Designing a minibinder against a Streptomyces I36 peptidase inhibitor

Our target is a Streptomyces protein from peptidase inhibitor family I36, or possibly one domain of it. The site is a patch of strands and adjoining loops that mixes hydrophobic, polar and charged side chains.

The target sequence: MARRSALRAGVLSLAAISMALSAPASGQARESTDGGVGVQAIYEDDQCTMTTACMAIFYNSRGNDGVFDSPCFITNKNLYSHNGHTIQHGTTTFDVLYQFSHGRIWDDTGWSGANGHKCGGPATGSGYSLKNDAAGAVNADSRHHRIYYNTGYQGTSQTIEGSENLVPALKNDNASSRRL

Our starting point, a helical minibinder of 94 residues: SSDDEIEEIERLFDRELRAKLREVEDLPDDEAQDEIEEFVLRFLERQADRITPDEARRIVNKQLILVLEEVDDDEFKQVLFRAMQSAAEKFAAQ

Co-folded model of the target and the binder:
Amino acid sequence: MARRSALRAGVLSLAAISMALSAPASGQARESTDGGVGVQAIYEDDQCTMTTACMAIFYNSRGNDGVFDSPCFITNKNLYSHNGHTIQHGTTTFDVLYQFSHGRIWDDTGWSGANGHKCGGPATGSGYSLKNDAAGAVNADSRHHRIYYNTGYQGTSQTIEGSENLVPALKNDNASSRRL
Amino acid sequence: SSDDEIEEIERLFDRELRAKLREVEDLPDDEAQDEIEEFVLRFLERQADRITPDEARRIVNKQLILVLEEVDDDEFKQVLFRAMQSAAEKFAAQ
């Protein structure tokens, strides 16, 4: 009989920040996010807990009507890397990979308003990696979020207070973000 | 479905999945895998009039990440991964 630990009831660890060190791989190591055989990847479009409102990060820039209408990723957490993070225990590793998705409704006001924002109707961009592919954001969190050029909260940044296109230096060149 | 409805389904799934995991924790891995897969698929089917296949996948993946971070048995992590991913794929294929 395999040894099993009891699942700890009601305790959720929130230390799932990806600190992945890229070990030099010589043809072993985990596969990329391409979904190949033997890859243990879990795709997420959501790093948002129900404790506070979230920022939505959009694949496309705001349209002429002033509204974002594209796939998005939502978060109220620090994202050390927009690629994702890993879950590692002993020799077992699972990749959590961040992607945009479409068709999701979320409330960007933090109020009890009836009008949620939608992660776009068009499917273009859905399933694409969050890293280096965002063009805008809407922050409904009462705390500001900052989006960065490099992983690890490094490089050129933009603080997102409301509804904003990313500046040219960050459009499609954004690799981390954090809750301030 | 609305964000409030999805949130309630997520809370229900968290509670019921954890109870199921405690129920099967002493079974051989192949039996536990079948039990967890069947449970997740049945849970999603009970929600089928309220969620889309994409919402179901999101609900399952979010919970899978949470439980994978809490389990400390490598072999059982593999059981969870295979069972829950298979259930979500089967639900989406219906």
């Amino acid at each position: 009989m395999a040894r099993r630990s009891a699942l700890r009831a009601g305790v959720l660890s929130l230390a799932a920040i990806s600190m992945a060190l890229s070990a030099p791989a010589s043809g072993q190591a985990r596969e990329s996010t391409d979904g190949g055989v033997g890859v243990q990847a879990i795709y997420e479009d959501d790093q948002c807990t129900m404790t506070t409102a979230c920022m939505a990060i959009f694949y496309n820039s705001r349209g002429n009507d002033g509204v974002f209408d594209s796939p998005c990723f939502i978060t109220n957490k620090n994202l050390y890397s927009h690629n994702g993070h890993t879950i590692q225990h002993g020799t077992t590793t699972f990749d959590v990979l961040y992607q945009f998705s479409h068709g999701r409704i979320w409330d960007d006001t933090g109020w009890s308003g009836a009008n949620g924002h939608k992660c776009g109707g068009p499917a273009t961009g859905s399933g694409y990696s969050l890293k280096n592919d965002a063009a805008g954001a809407v922050n409904a969190d009462s705390r500001h979020h900052r989006i960065y050029y490099n992983t690890g909260y490094q490089g050129t940044s933009q603080t997102i207070e409301g509804s904003e296109n990313l500046v040219p230096a960050l459009k499609n060149d954004n690799a981390s973000s954090r809750r301030l | 479905s609305s964000d409030d409805e999805i949130e309630e389904i997520e809370r229900l799934f968290d509670r019921e999945l954890r109870a199921k995991l405690r129920e099967v924790e002493d079974l051989p891995d192949d039996e536990a895998q079948d039990e967890i897969e069947e449970f997740v698929l049945r849970f999603l089917e009970r929600q089928a009039d309220r969620i889309t296949p994409d919402e179901a996948r999101r609900i399952v993946n979010k919970q899978l990440i949470l439980v994978l971070e809490e389990v400390d048995d490598d072999e059982f992590k593999q059981v969870l991964f295979r069972a829950m991913q298979s259930a979500a794929e089967k639900f989406a294929a219906q």

Every structure and every verdict on binding here is computed, not measured. The binder meets the site mainly through helices 3 and 4, and also touches the target's N-terminal stretch. Substitutions are always in the binder, and we compare each candidate with the baseline, the best design so far.

1. We begin with D26N, in a binder loop where the aspartate only grazes the target's M1 and R4. The predicted outcome for engagement of the target is essentially no change, so the baseline stays. The asparagine still brushes R4, and the pose shifts, bringing binder R18 against target L14. A charge this peripheral probably contributes little.

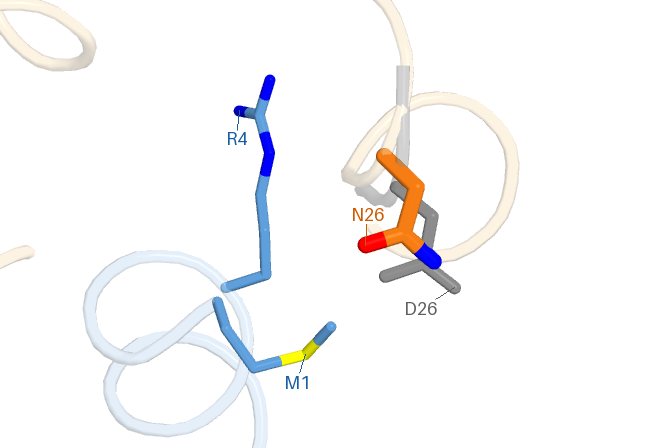
D26N near target M1 and R4, with the old side chain gray, the new one orange and target residues blue, as in all the close-ups. The close-ups each come from a single predicted structure, whose polar contacts are dashed; the text follows the consensus of the predictions, so the two can differ.

2. Next is F81N, in helix 4, where the phenylalanine rests on the target's Q40, I42 and F94. With this substitution, the binder is predicted to rank below the baseline. It adopts a different pose, with the asparagine merely skimming target T92. A small polar group presumably cannot replace a broad ring on this largely hydrophobic patch.

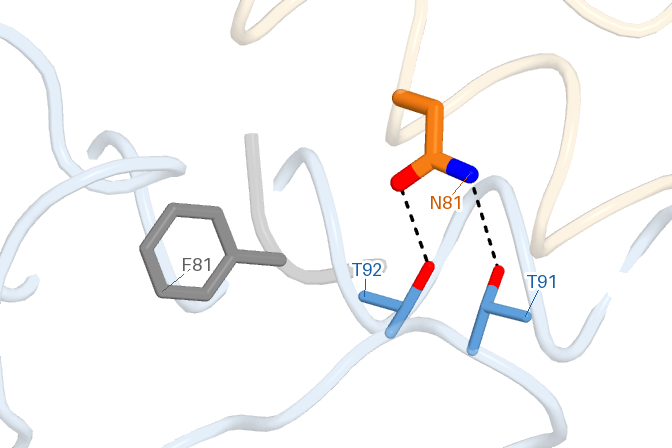
F81N with target T91 and T92, the old binder laid onto the new pose.

3. In D72L/E75I, the loop residue D72 starts with a backbone hydrogen bond to target H89, while E75 in helix 4 hardly reaches target A2. By the model's reckoning, this variant is a much weaker binder than the baseline. No reliable pose emerges. Two acids become hydrophobic at once, and we cannot say which change matters.

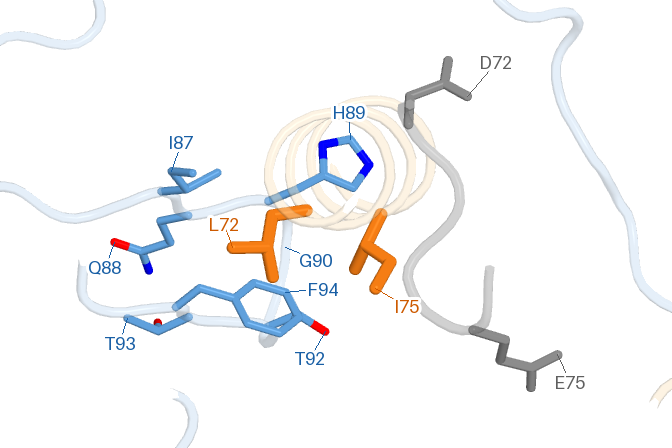
D72L/E75I laid onto the earlier pose, near target I87, H89, T92 and F94.

4. D74N/F81N changes two helix 4 residues: D74 lies against target H89, and F81 covers target Q40, I42 and F94. Predicted affinity is reduced. The model cannot place this binder with confidence. Since F81N is a loss by itself, the missing ring may be explanation enough, leaving the effect of D74N unknown.

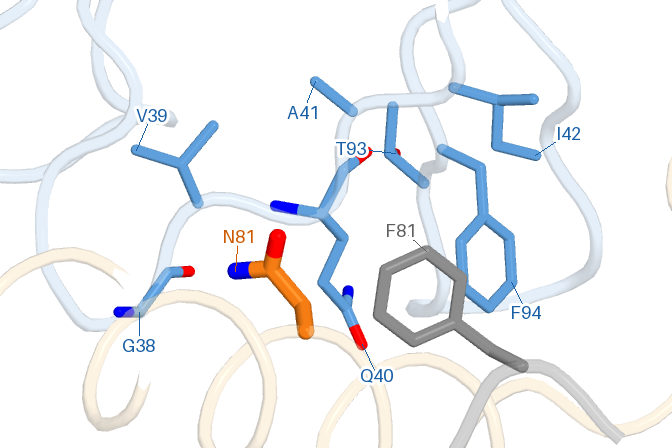
F81N laid onto the earlier pose, near target Q40, A41, I42 and F94.

5. Now consider N61Y/D72E. In helix 3, N61 sits against target I42 and hydrogen-bonds to the backbone of target Y43; D72 has its backbone bond to target H89. The computed outcome for target engagement is a large loss, and there is no dependable pose to inspect. Tyrosine may be too bulky so near the target's backbone, but D72E could also be responsible.

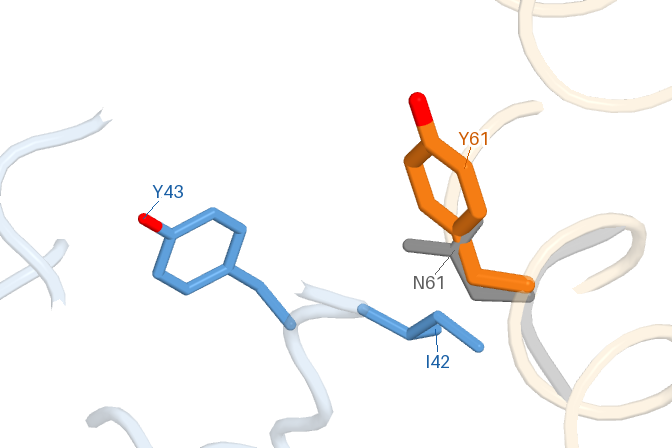
N61Y laid onto the earlier pose, beside target I42 and Y43.

6. In D3S/Q78M, D3 of helix 1 lightly touches target I105, W106 and D107, and Q78 of helix 4 hydrogen-bonds to target Q40. With this pair, the binder likely ranks alongside the baseline, which we keep. The serine grazes target D107 and W111, and the methionine settles on target F94. As the pose shifts, binder E7 reaches target W111 and binder L27 loses its backbone bond to target R4. New packing may offset the lost hydrogen bonds.

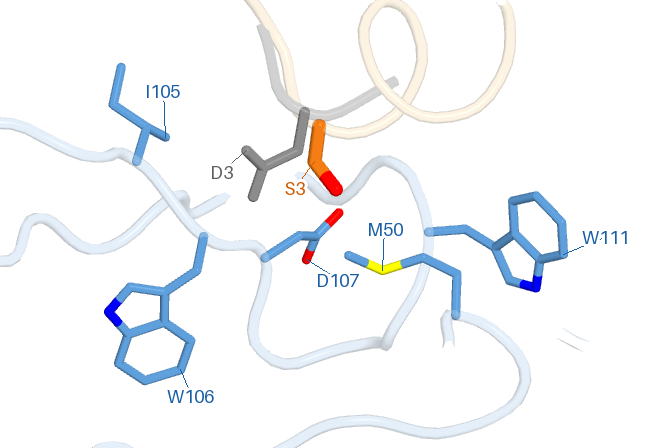
D3S with target M50, I105, W106, D107 and W111.

7. Q78A changes that same glutamine, the partner of target Q40, on its own. The model reckons this variant a far weaker binder than the baseline, and finds no convincing pose. Since methionine was tolerated alongside D3S, the position may need a side chain long enough to reach the target more than it needs that particular hydrogen bond.

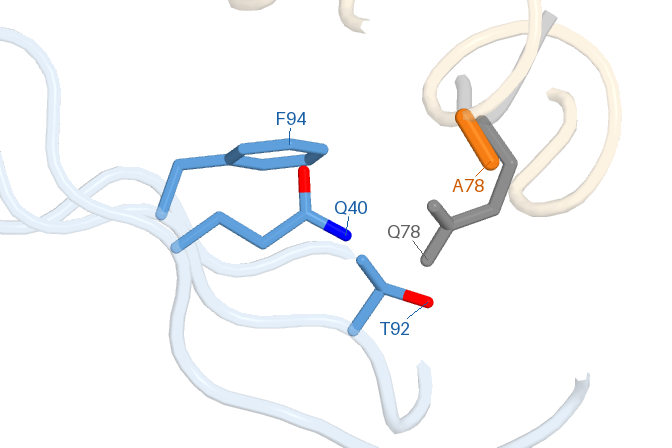
Q78A with target Q40, T92 and F94.

8. E69Y takes us to helix 3, where the glutamate leans on target I87. Predicted affinity is greatly improved, and this candidate becomes the baseline. The tyrosine keeps the I87 contact and adds a hydrogen bond to target H85. Its ring probably suits the hydrophobic isoleucine better than an acid does, while still offering the histidine a polar partner.

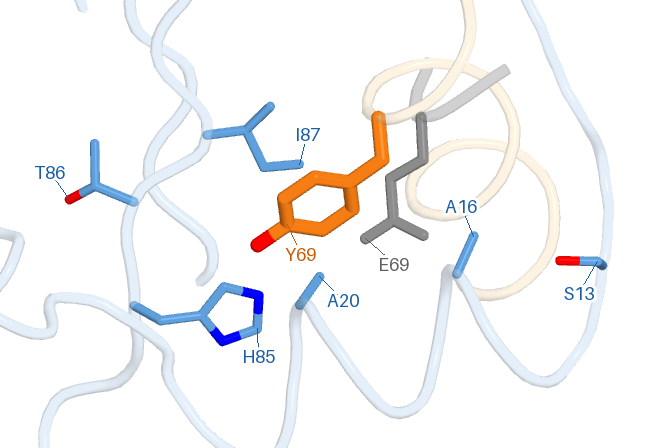
E69Y with target H85, T86 and I87.

9. Y69V/E70Y alters neighbors in helix 3. Y69 engages target H85 and I87, while E70 lies against target L12 and hydrogen-bonds to its backbone. The modelled outcome for engagement is a loss. Valine scarcely reaches I87, and the new tyrosine only brushes target G10. Binder I65 gains contact with I87, but binder K62 loses its bond to the backbone of target C48, and binder D74 lets go of target H89. Shortening position 69 is a plausible cause, though E70Y may contribute.

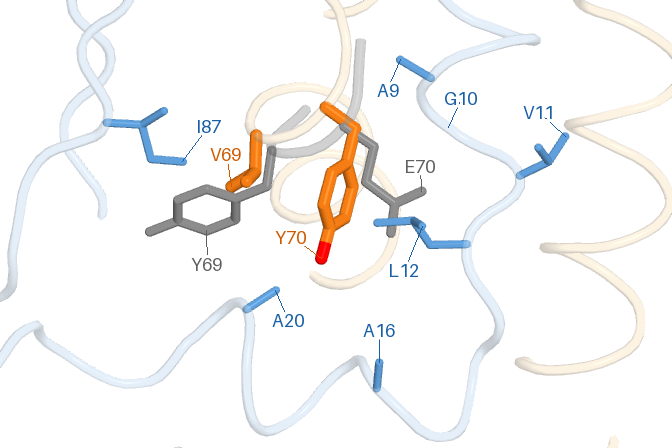
Y69V/E70Y with target G10, L12 and I87.

10. In L21I/F81L, L21 of helix 1 is just within reach of target L7, and F81 sits on target Q40, I42 and F94. With these substitutions, the binder is expected to rank far below the baseline. No trustworthy pose appears. Hydrophobicity alone may not suffice at position 81, although L21I could instead be disturbing the binder's own helix.

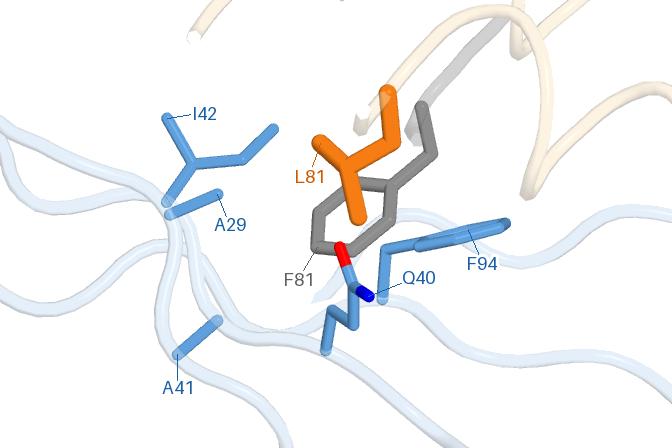
F81L with target Q40, A41, I42 and F94.

11. R58H changes a helix 3 arginine that forms a salt bridge with target D45 and also lies against the like-charged target R104. By the model's reckoning, the variant binds more weakly than the baseline. Histidine hydrogen-bonds to both residues and keeps contact with R104, while binder D72 gains a salt bridge to target R8. The bridge to D45 is gone, however, and it seems to be worth more than relief from the nearby positive charge.

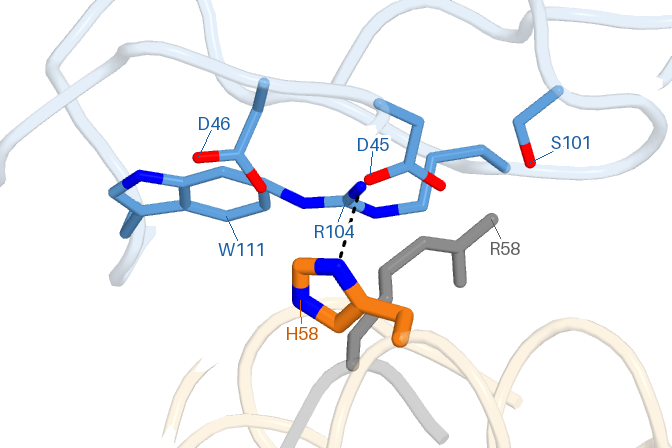
R58H with target D45, D46, S101 and R104.

12. E25A is in helix 1, where the glutamate now only skims target residues R4 through L7. Predicted affinity is about unaltered, and the baseline stands. In a shifted pose, the alanine touches target R8 and bonds to it through the backbone. Binder D29 forms a salt bridge with R8, and binder L21 and V71 meet target L12 and V11. Contacts with this N-terminal stretch appear to be exchanged easily, with little benefit.

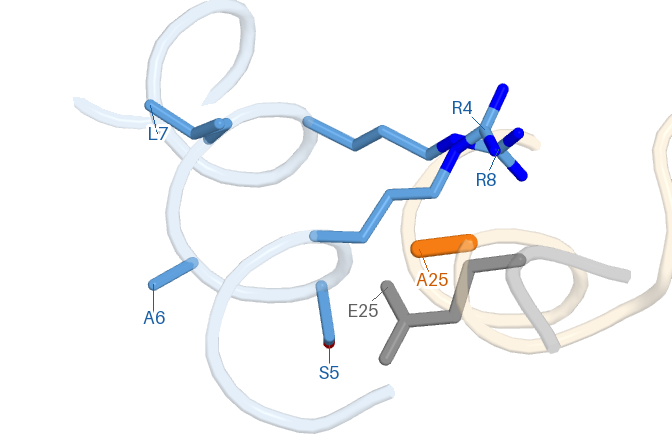
E25A with target R4, S5, A6, L7 and R8.

13. D74P/F81Y brings us back to helix 4. D74 touches and hydrogen-bonds to target H89, and F81 covers target Q40, I42 and F94. The predicted outcome for engagement is an improvement, so both substitutions join E69Y in the baseline. Proline keeps the H89 contact without the hydrogen bond. Tyrosine keeps all the ring's partners and adds target A41, hydrogen-bonding to its backbone, while binder Q78 gains contact with target T92. The extra bond may help, as may a proline steadying the start of the helix; we cannot divide the credit.

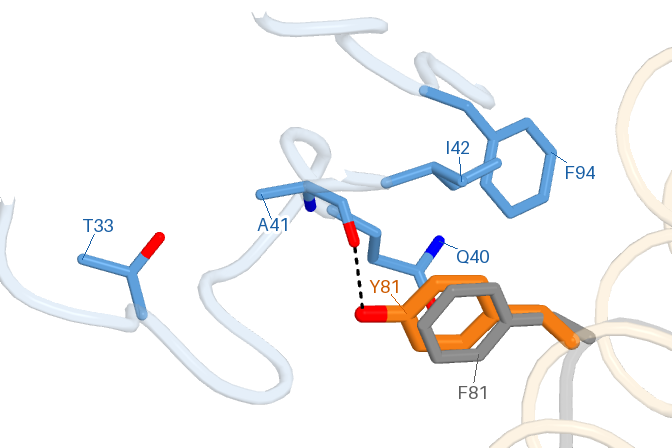
F81Y with target Q40, A41, I42 and F94.

14. In Y69S/Q78G, Y69 begins against target H85 and I87, and Q78 against target Q40 and T92, each making one hydrogen bond. With this pair, the binder likely ranks far below the baseline. Serine holds no consistent contact, and glycine barely meets target F94. The pose shifts, with binder I65 reaching target I87 and binder D73 forming a salt bridge to target R3. Both new residues are probably too short, and glycine may also loosen the helix.

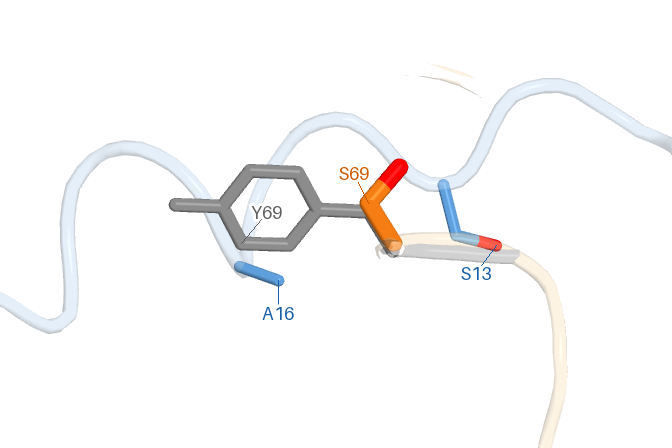
Y69S with target S13 and A16, the old binder laid onto the new pose.

15. R58E/D73L changes the arginine paired with target D45, together with a loop aspartate that grazes target H89. The model reckons this variant a much weaker binder than the baseline. The pose is different: the glutamate ends up faintly touching target Q88 and H89, and the leucine rests on target L7. Repulsion from the target's D45 and D46 is a reasonable suspect, though D73L is not tested separately.

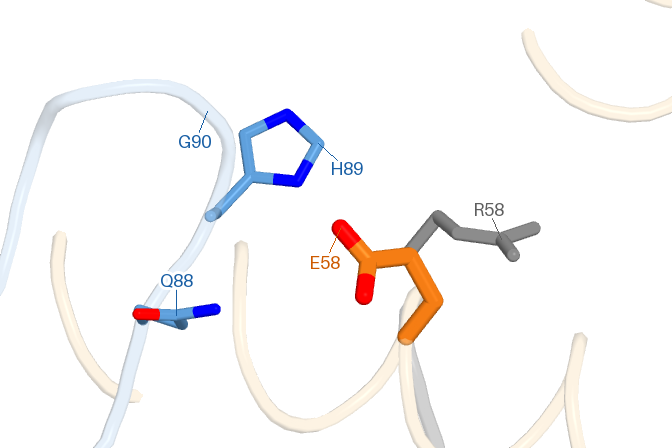
R58E with target Q88, H89 and G90, the old binder laid onto the new pose.

16. I65L changes a helix 3 residue seated on the target's I42, E44 and V96. Predicted affinity is severely compromised. Leucine retains E44 and V96 but loses I42. As the pose shifts, binder E7 leaves target M50 and binder D3 meets target I105. The two side chains are the same size, so the branching pattern probably decides the fit.

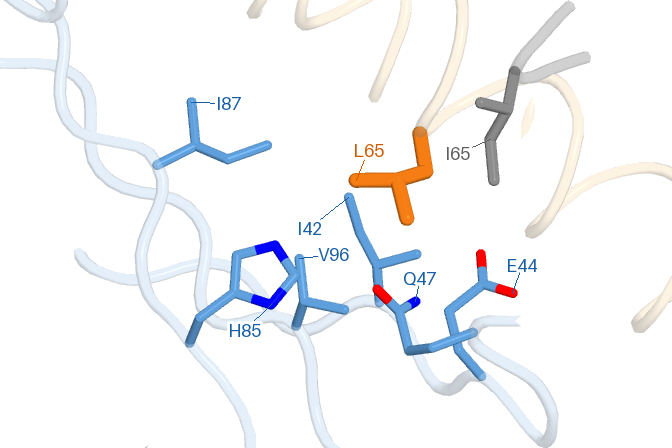
I65L with target I42, E44, I87 and V96.

17. We revisit R58H on the current baseline, where the arginine still bridges to target D45 beside target R104. The computed outcome for engagement is a loss. The pose shifts, and histidine hydrogen-bonds to both residues while resting on target D46. As before, a shorter, mostly neutral side chain seems an inadequate replacement for the salt bridge.

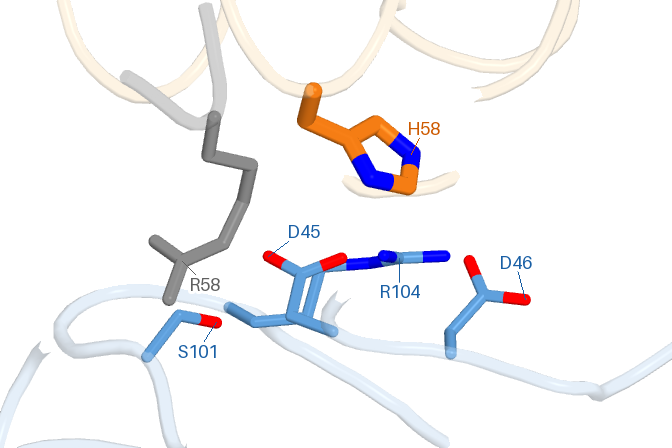
R58H with target D45, D46, S101 and R104.

18. L64I changes another helix 3 residue, a leucine lying against target I42. With this substitution, the binder is predicted to rank far below the baseline. The pose shifts, but isoleucine still touches I42, so the contacts do not explain the size of the loss. Branching closer to the backbone might disturb the helix or its packing.

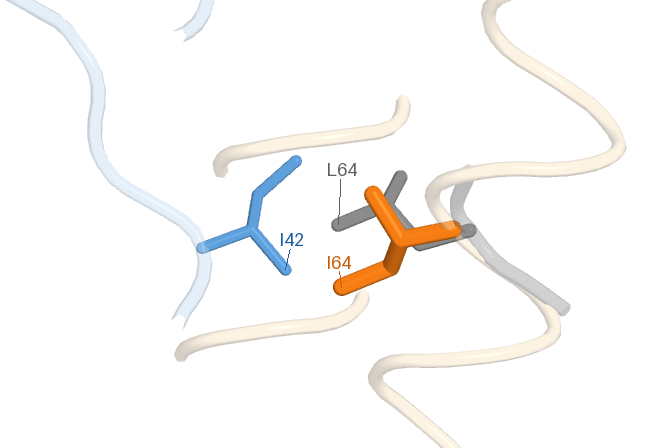
L64I with target I42, the old binder laid onto the new pose.

The best design overall is candidate 13, carrying E69Y/D74P/F81Y. It is predicted to bind far better than the starting design, and its interface is modelled with confidence.

Its sequence: SSDDEIEEIERLFDRELRAKLREVEDLPDDEAQDEIEEFVLRFLERQADRITPDEARRIVNKQLILVLYEVDDPEFKQVLYRAMQSAAEKFAAQ

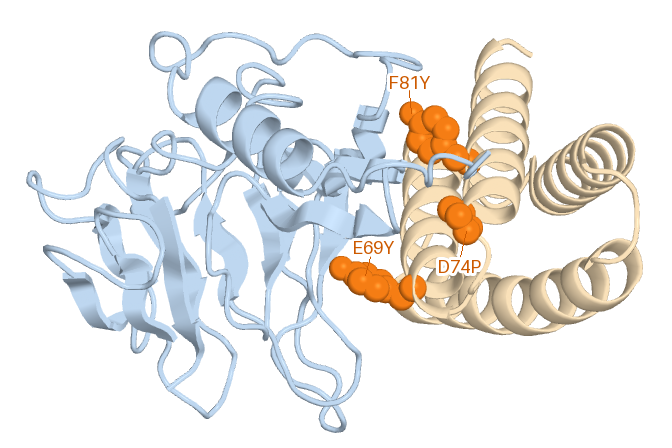
The whole final complex, with the target pale blue, the binder pale orange and side chains that differ from the start as orange spheres.

So what does this target want? The predictions favor close hydrophobic packing from helices 3 and 4 over the target's I42, I87, F94 and V96. On the binder, that means leucine at 64 and isoleucine at 65, with L68 and K77 also in contact but untested. They favor tyrosine at 69, covering target I87 and bonding to H85, and an aromatic ring at 81, where tyrosine also bonds to the backbone of target A41. That tyrosine is supported only together with proline at 74, against target H89.

Around this core, the predictions favor a long side chain at binder position 78 and arginine at 58, facing target D45. Binder K62 pairs with target D46 and binder N61 with the backbone of target Y43, though neither is tested alone.

They argue against short side chains at binder positions 69, 78 and 81, against giving up the positive charge at 58, and against treating leucine and isoleucine as interchangeable at 64 and 65. Rearranging contacts with the target's N-terminal stretch brings no predicted gain in these candidates.